Mutating a minibinder against a bacterial FeoA-like protein

The target was a bacterial ferrous iron transporter FeoA-like domain-containing protein.

Target sequence: MIRLSSCQEGDRVRIRKVEGEGIFKRRLQEMGMLKGAEIFIQKYAPLRDPMELVIKGYHLSIRVEEAEKILVQPLQRVRY

Starting binder sequence: QNFSPEEQRLRRDYINKLRFLLRLLDPAAQEPGYPNLAPPPSREEAEAYLRDAERIEREARRLGDREGEELARAAAQAARDRLRELSQ

Backbone model:
């Protein structure tokens, strides 16, 4: 399990825990940033902050400091 | 336009980057599906955005990508506007 802030562009991950305080955590939850949600890391801005994520079909930009509070699990492709 | 598959991948990448930078530089621009929780860029960030936009402008020019060049120029101008705004 790793922090979202340590992920690379092109990674697909699943949220395991959202840490943090009240209002920001609530805003994330309202946007579907909940345990079990899948995230694709789309882009980092030039200084690697902020990052743009794809979640539930929309693109969310957040600061790396906030992404540090989100624990994720890398996803692996299932081979058939 | 006659871009190779490799040039098309490169172009898609920098177009997506430029649109991302433009959204960060104008947080008042409301675009459905692109919520932005980041505060407006700092001076250091806007300077980095400008350098990156100028690099992409040169790359788009080299490829003959006029649309990419125009978009890069717009992103560079937005970064300059932000830097001017911060010069108080």
């Amino acid at each position: 399990m790793i922090r979202l802030s340590s992920c690379q562009e092109g990674d697909r991950v699943r949220i395991r825990k959202v840490e943090g305080e009240g209002i920001f955590k609530r805003r994330l939850q309202e946007m579907g940033m909940l345990k079990g949600a899948e995230i694709f890391i789309q882009k980092y801005a030039p200084l690697r902050d902020p990052m743009e994520l794809v979640i539930k079909g929309y693109h969310l930009s957040i600061r790396v400091e906030e992404a540090e509070k989100i624990l994720v699990q890398p996803l692996q492709r299932v081979r058939y | 336009q006659n871009f190779s598959p490799e040039e098309q991948r490169l172009r898609r990448d920098y177009i997506n980057k430029l649109r991302f930078l433009l959204r960060l530089l104008d947080p008042a621009a409301q675009e459905p599906g692109y919520p932005n929780l980041a505060p407006p860029p700092s001076r250091e960030e806007a300077e980095a955005y400008l350098r990156d936009a100028e690099r992409i402008e040169r790359e788009a020019r080299r490829l003959g990508d006029r649309e990419g060049e125009e978009l890069a120029r717009a992103a560079a101008q937005a970064a300059r506007d932000r830097l001017r705004e911060l010069s108080q």

All structures and binding outcomes here come from computation rather than experiment.

The first variant changed Y to V at position 34 and E to M at position 45 of the binder. Its predicted affinity was far lower than that of the starting design, which served as the reference. Loop residue Y34 had rested against the target's H59, and E45, in the second helix, had formed a salt bridge with the target's R63 despite lying near its acidic D49. The variant could not be docked reliably. Methionine cannot form a salt bridge and valine has less reach than tyrosine, so either mutation could have been responsible.

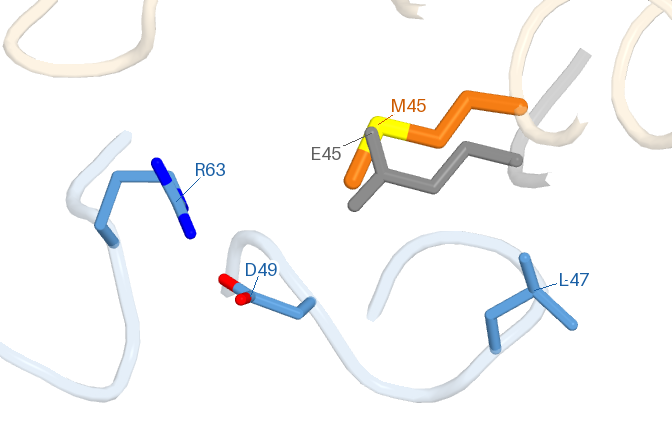
E to M at binder position 45 near target L47, D49 and R63, with the old side chain gray, the new one orange and target residues blue. These views use one predicted model apiece and draw its polar contacts as dashes; the discussion ignores those that don't recur across predictions.

With L to Q at position 37 and E to P at position 44, predicted binding fell steeply. The binder's L37 had nestled among target F24, L60 and I62, whereas E44 only grazed target L47. No dependable complex emerged. A polar amide probably suited that hydrophobic patch poorly, although proline could also have disturbed the second helix.

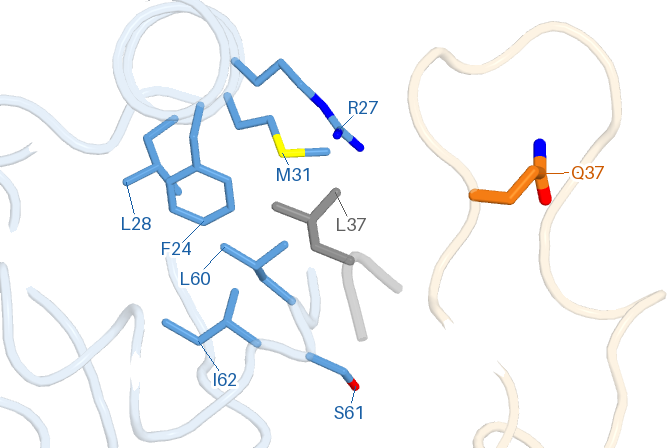
L to Q at position 37, overlaid on the reference pose, near target F24, L60 and I62.

The variant with L to D at position 21 and R to T at position 23 was expected to bind much more loosely. In the binder's first helix, L21 had touched target P46 and R23 had paired with target E52. The new binding mode was uncertain, but the mutations put a charge at a nonpolar contact and removed a salt bridge, both plausible costs.

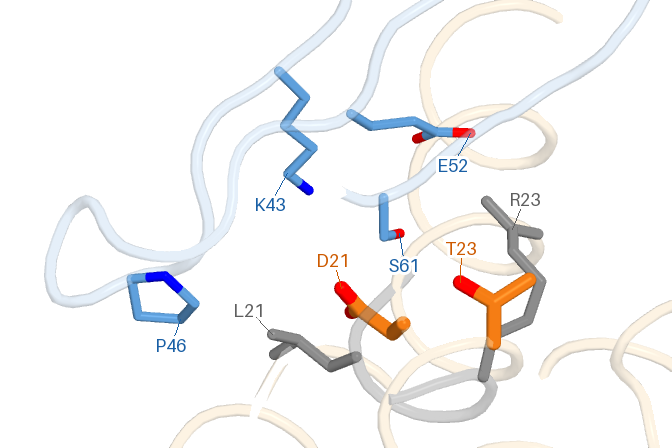
L to D at position 21 and R to T at position 23, with target K43, P46, E52 and S61.

For R to E at position 23 with P to I at position 39, modelled affinity was far below the reference, and no convincing pose was found. Glutamate in place of R23 could have repelled target E52. However, the binder's P39 had lain against target R63 and accepted a hydrogen bond from it through the backbone, so reshaping the loop may also have mattered.

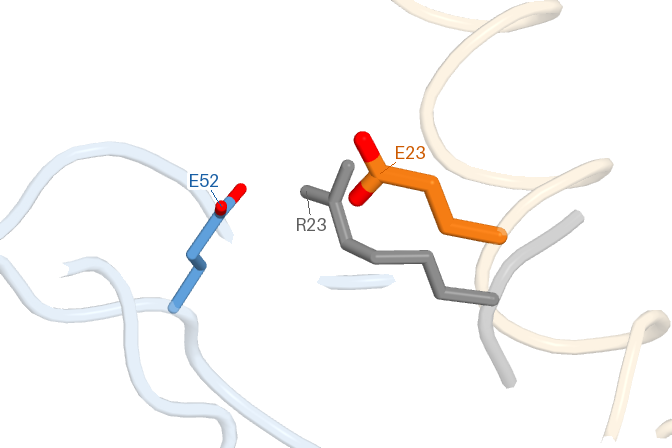
R to E at position 23, with target E52.

Changing L to M at position 21 and E to R at position 45 sent predicted binding sharply down. The binder's placement was again unresolved. Methionine kept a nonpolar option for target P46, but arginine put a positive charge where glutamate had paired with target R63. Repulsion was a reasonable suspect, though it was not tested alone.

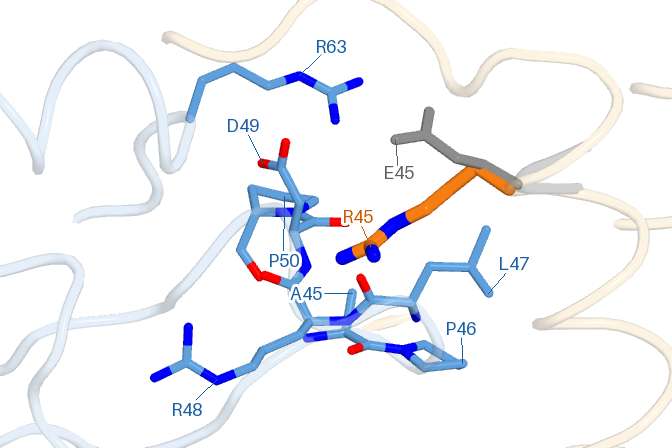
E to R at position 45, superimposed on the reference pose, near target D49 and R63.

A binder carrying K to L at position 17 and Y to F at position 49 was predicted to hold the target far more loosely. K17 had leaned on target K43, and Y49 on target A45 and P46. The variant gave no trustworthy pose, and the old contacts did not explain why, since both replacements could in principle still pack.

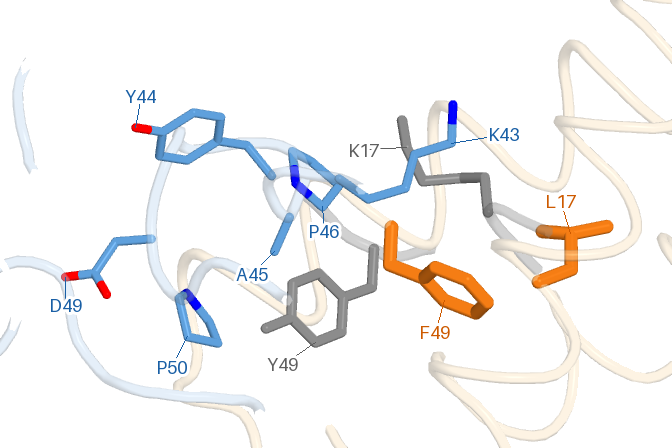
K to L at position 17 and Y to F at position 49, laid onto the reference pose, near target K43, A45 and P46.

The combination of D to E at position 13 and L to M at position 37 had much lower computed affinity. E13 kept the salt bridge to target K43. M37 retained target F24 and L60 and the backbone bond to S61, but exchanged I62 for R27, L28 and M31. Nearby, binder G33 and Y34 lost target H59, and binder P35 lost target L60. The longer methionine may have displaced the loop, a reminder that new contacts can come at the expense of existing ones.

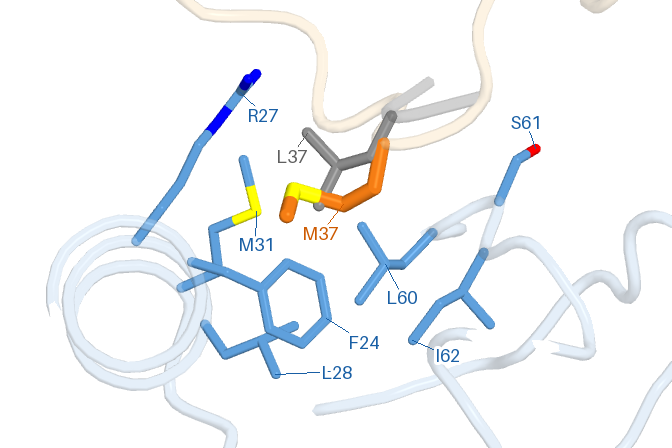
L to M at position 37, with target F24, R27, L28, M31, L60 and I62.

With A to S at position 38 and Y to R at position 49, expected binding dropped heavily. The binder's A38 had sat against target P50 and R63, and its Y49 had covered target A45 and P46. No reliable arrangement was obtained. Both mutations made packing residues more polar, which may have suited these surfaces badly.

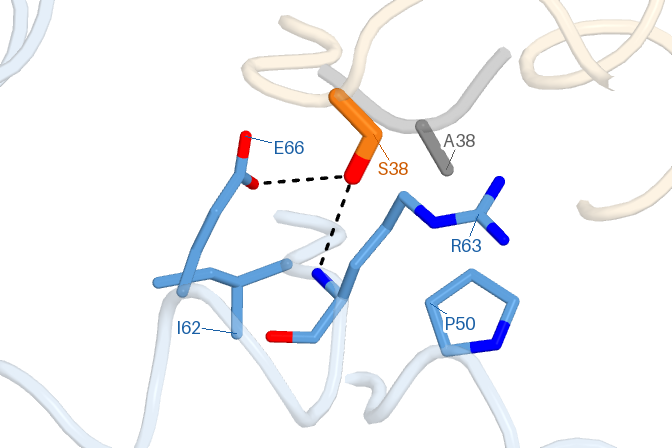
A to S at position 38, with target P50, I62, R63 and E66.

Mutating F to M at position 20 and R to A at position 23 gave a binder predicted to attach much more weakly. F20 had spanned target K43, Y44, A45, P50, M51 and E52. The new complex was too uncertain to interpret, but losing that broad ring along with the salt bridge to target E52 plausibly undermined the first helix's grip.

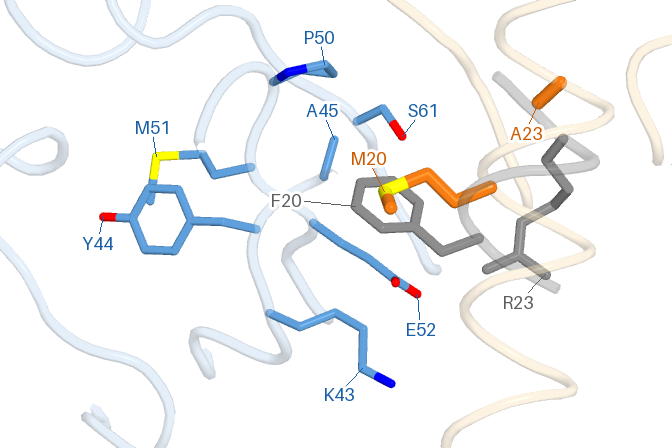
F to M at position 20 and R to A at position 23, with target K43 to A45 and P50 to E52.

For Q to R at position 30 with P to I at position 35, predicted affinity was higher than the reference. Neither residue at position 30 touched the target consistently. I35 kept proline's contacts with target M31, L60 and S61, and added packing on Y58 and a backbone hydrogen bond to H59. Unlike proline, isoleucine has a backbone NH to donate, which probably helped the loop pair with the target's strand.

Elsewhere, binder E31 and Y34 gained hydrogen bonds to target H59 and E52, respectively, while binder G33 lost its bond to target H59 and binder N36 its packing on target S61. Although the contacts pointed to position 35, neither mutation was isolated. Both were carried forward in the new reference.

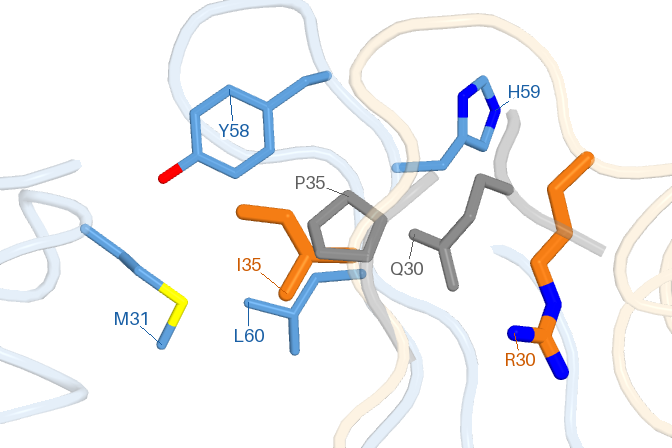
P to I at position 35 and Q to R at position 30, with target M31, Y58, H59 and L60.

Introducing K to E at position 17 and A to Y at position 48 brought predicted binding far down. E17 touched target P46 instead of K43, forming no salt bridge despite its charge. Y48 kept alanine's contact with target L47 and added P46, but binder A38 lost target R63 and binder E44 lost target L47. The bulky ring may have pushed the second helix away.

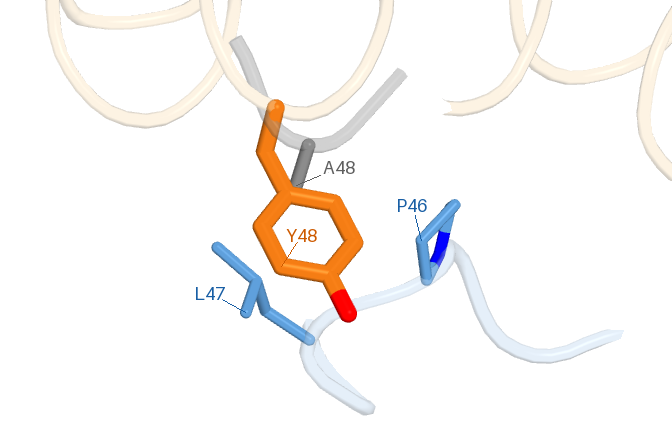
A to Y at position 48, with target P46 and L47.

The variant with K to T at position 17 and A to V at position 38 was expected to bind more tightly. T17 hydrogen-bonded to target K43, where lysine had merely packed against another positive side chain. V38 kept target P50 and R63 and also reached S61 and I62, suggesting that a slightly larger nonpolar group filled the space better. Either or both could have helped, and this variant became the reference.

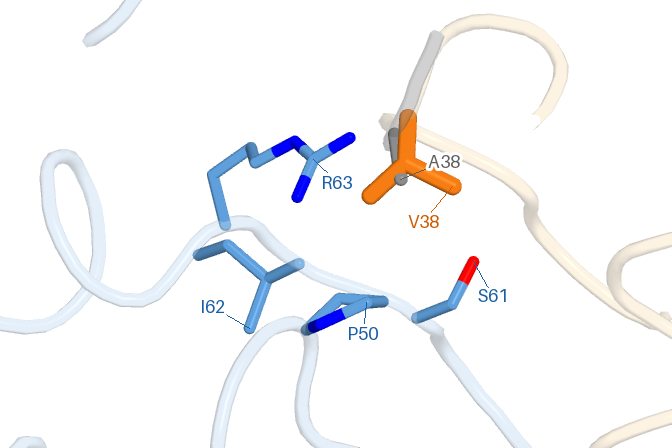
A to V at position 38, with target P50, S61, I62 and R63.

Modelled affinity for F to L at position 20 with L to E at position 24 was much lower. L20 still touched target K43, Y44 and A45 but no longer P50, M51 or E52. E24 stayed against target P50 and hydrogen-bonded to S61, while binder Y34 switched its hydrogen bond from target E52 to S61. The new polar bonds apparently could not offset reduced packing and a charge beside proline.

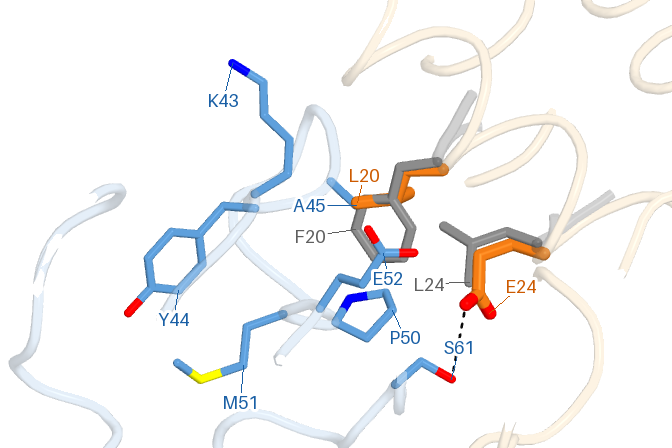
F to L at position 20 and L to E at position 24, with target K43 to A45, P50 to E52 and S61.

With E to T at position 31 and V to Q at position 38, computed binding declined sharply. T31 lost glutamate's hydrogen bond to target H59. Q38 preserved valine's contacts and added hydrogen bonds to target R63 and the backbone of S61. Binder G33 regained target H59, but binder L37 lost its backbone bond to target S61, and Y34 its bond to target E52. Glutamine may have competed with the loop's own backbone pairing.

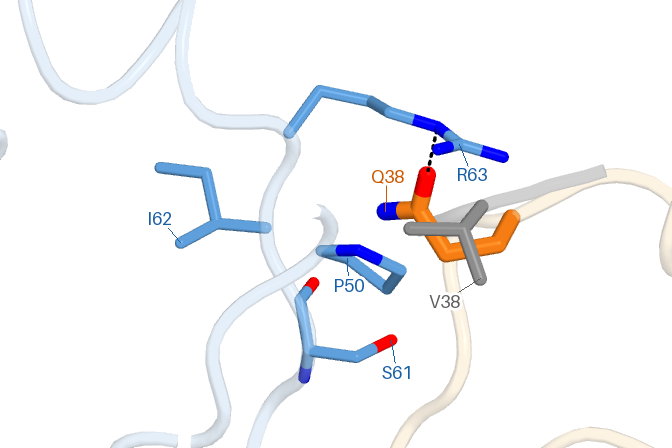
V to Q at position 38, with target P50, S61, I62 and R63.

A binder with D to T at position 13 and L to Q at position 21 was predicted to bind far less tightly. D13 had formed a salt bridge with target K43, though close to the target's acidic E9. T13 scarcely reached that lysine, and Q21 only brushed target P46, where leucine had packed. Weakening both contacts probably outweighed any relief from repulsion.

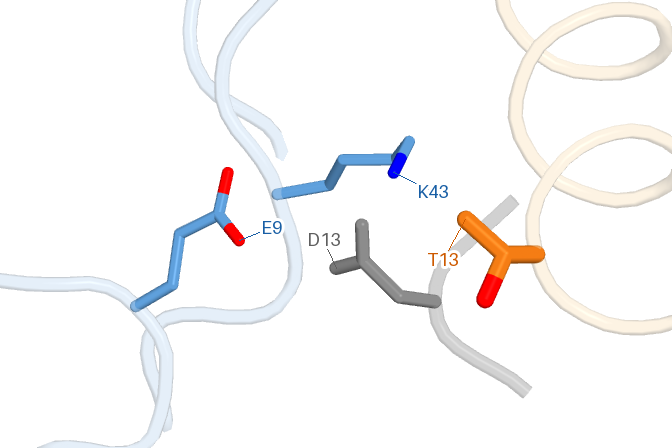
D to T at position 13, with target E9 and K43.

Pairing F to Y at position 20 with R to H at position 23 gave much lower predicted affinity. Y20 hydrogen-bonded to target S61 and the backbone of M51 and E52, but stopped packing on P50 and M51. H23 made no lasting contact, so the salt bridge to target E52 disappeared. Binder Y34 and N36 also lost hydrogen bonds, although G33 regained one. The added hydroxyl seemingly did not compensate for these losses.

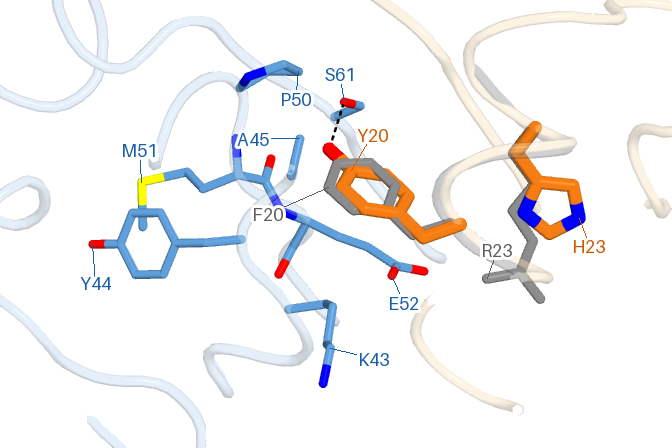
F to Y at position 20 and R to H at position 23, with target P50, M51, E52 and S61.

With F to Y at position 20 and E to Y at position 45, predicted binding went down. Y20 made the same hydrogen bonds and this time kept all of phenylalanine's packing, though binder N36 again lost its bond to target S61. Y45 packed on target L47 and D49 and hydrogen-bonded to D49, giving up the salt bridge to R63. The drop was milder than in the preceding variant, consistent with R23 being valuable, but the cost of tyrosine at position 20 alone remained unknown.

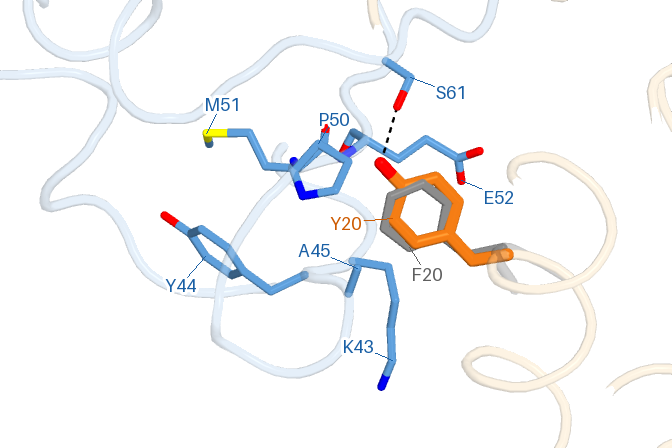
F to Y at position 20, with target K43 to A45, P50 to E52 and S61.

The best design overall carried K to T at position 17, Q to R at position 30, P to I at position 35 and A to V at position 38. It had a confidently modelled interface and was predicted to bind far better than the starting design.

Final binder sequence: QNFSPEEQRLRRDYINTLRFLLRLLDPAAREPGYINLVPPPSREEAEAYLRDAERIEREARRLGDREGEELARAAAQAARDRLRELSQ

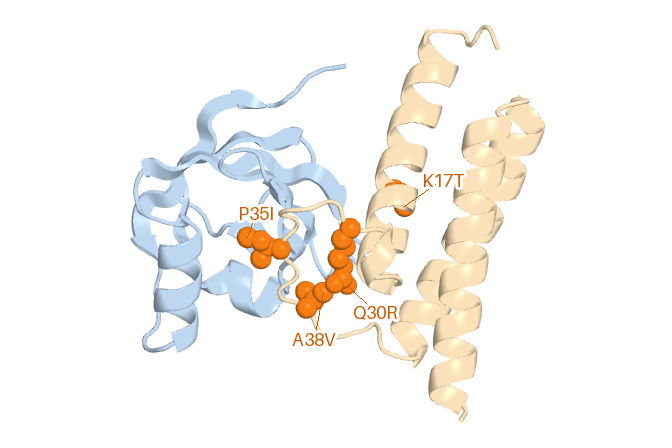
The final complex, with the target pale blue, the binder pale orange and side chains that differ from the start as orange spheres.

Because mutations came in pairs, preferences at single positions remain inferences. The predictions favored a binder loop that paired its backbone with target H59 and S61, with isoleucine at position 35 and leucine at 37 covering target M31 and L60, and compact, nonpolar valine at 38 against target P50 and I62. In the helices, they favored phenylalanine at 20 across target K43 to A45 and P50 to E52, with L21, L24, A48 and Y49 packing on the target's P46 to P50 loop.

Around this packing, the predictions favored complementary polar groups: binder D13 and T17 for target K43, binder R23 and Y34 for target E52, binder E31 for target H59, and binder E45 for target R63. They argued against removing or reversing those salt bridges, placing polar side chains at positions 21, 24, 37 or 38, lengthening 37 or enlarging 48, and accepting extra hydrogen bonds at the price of established packing or backbone pairing.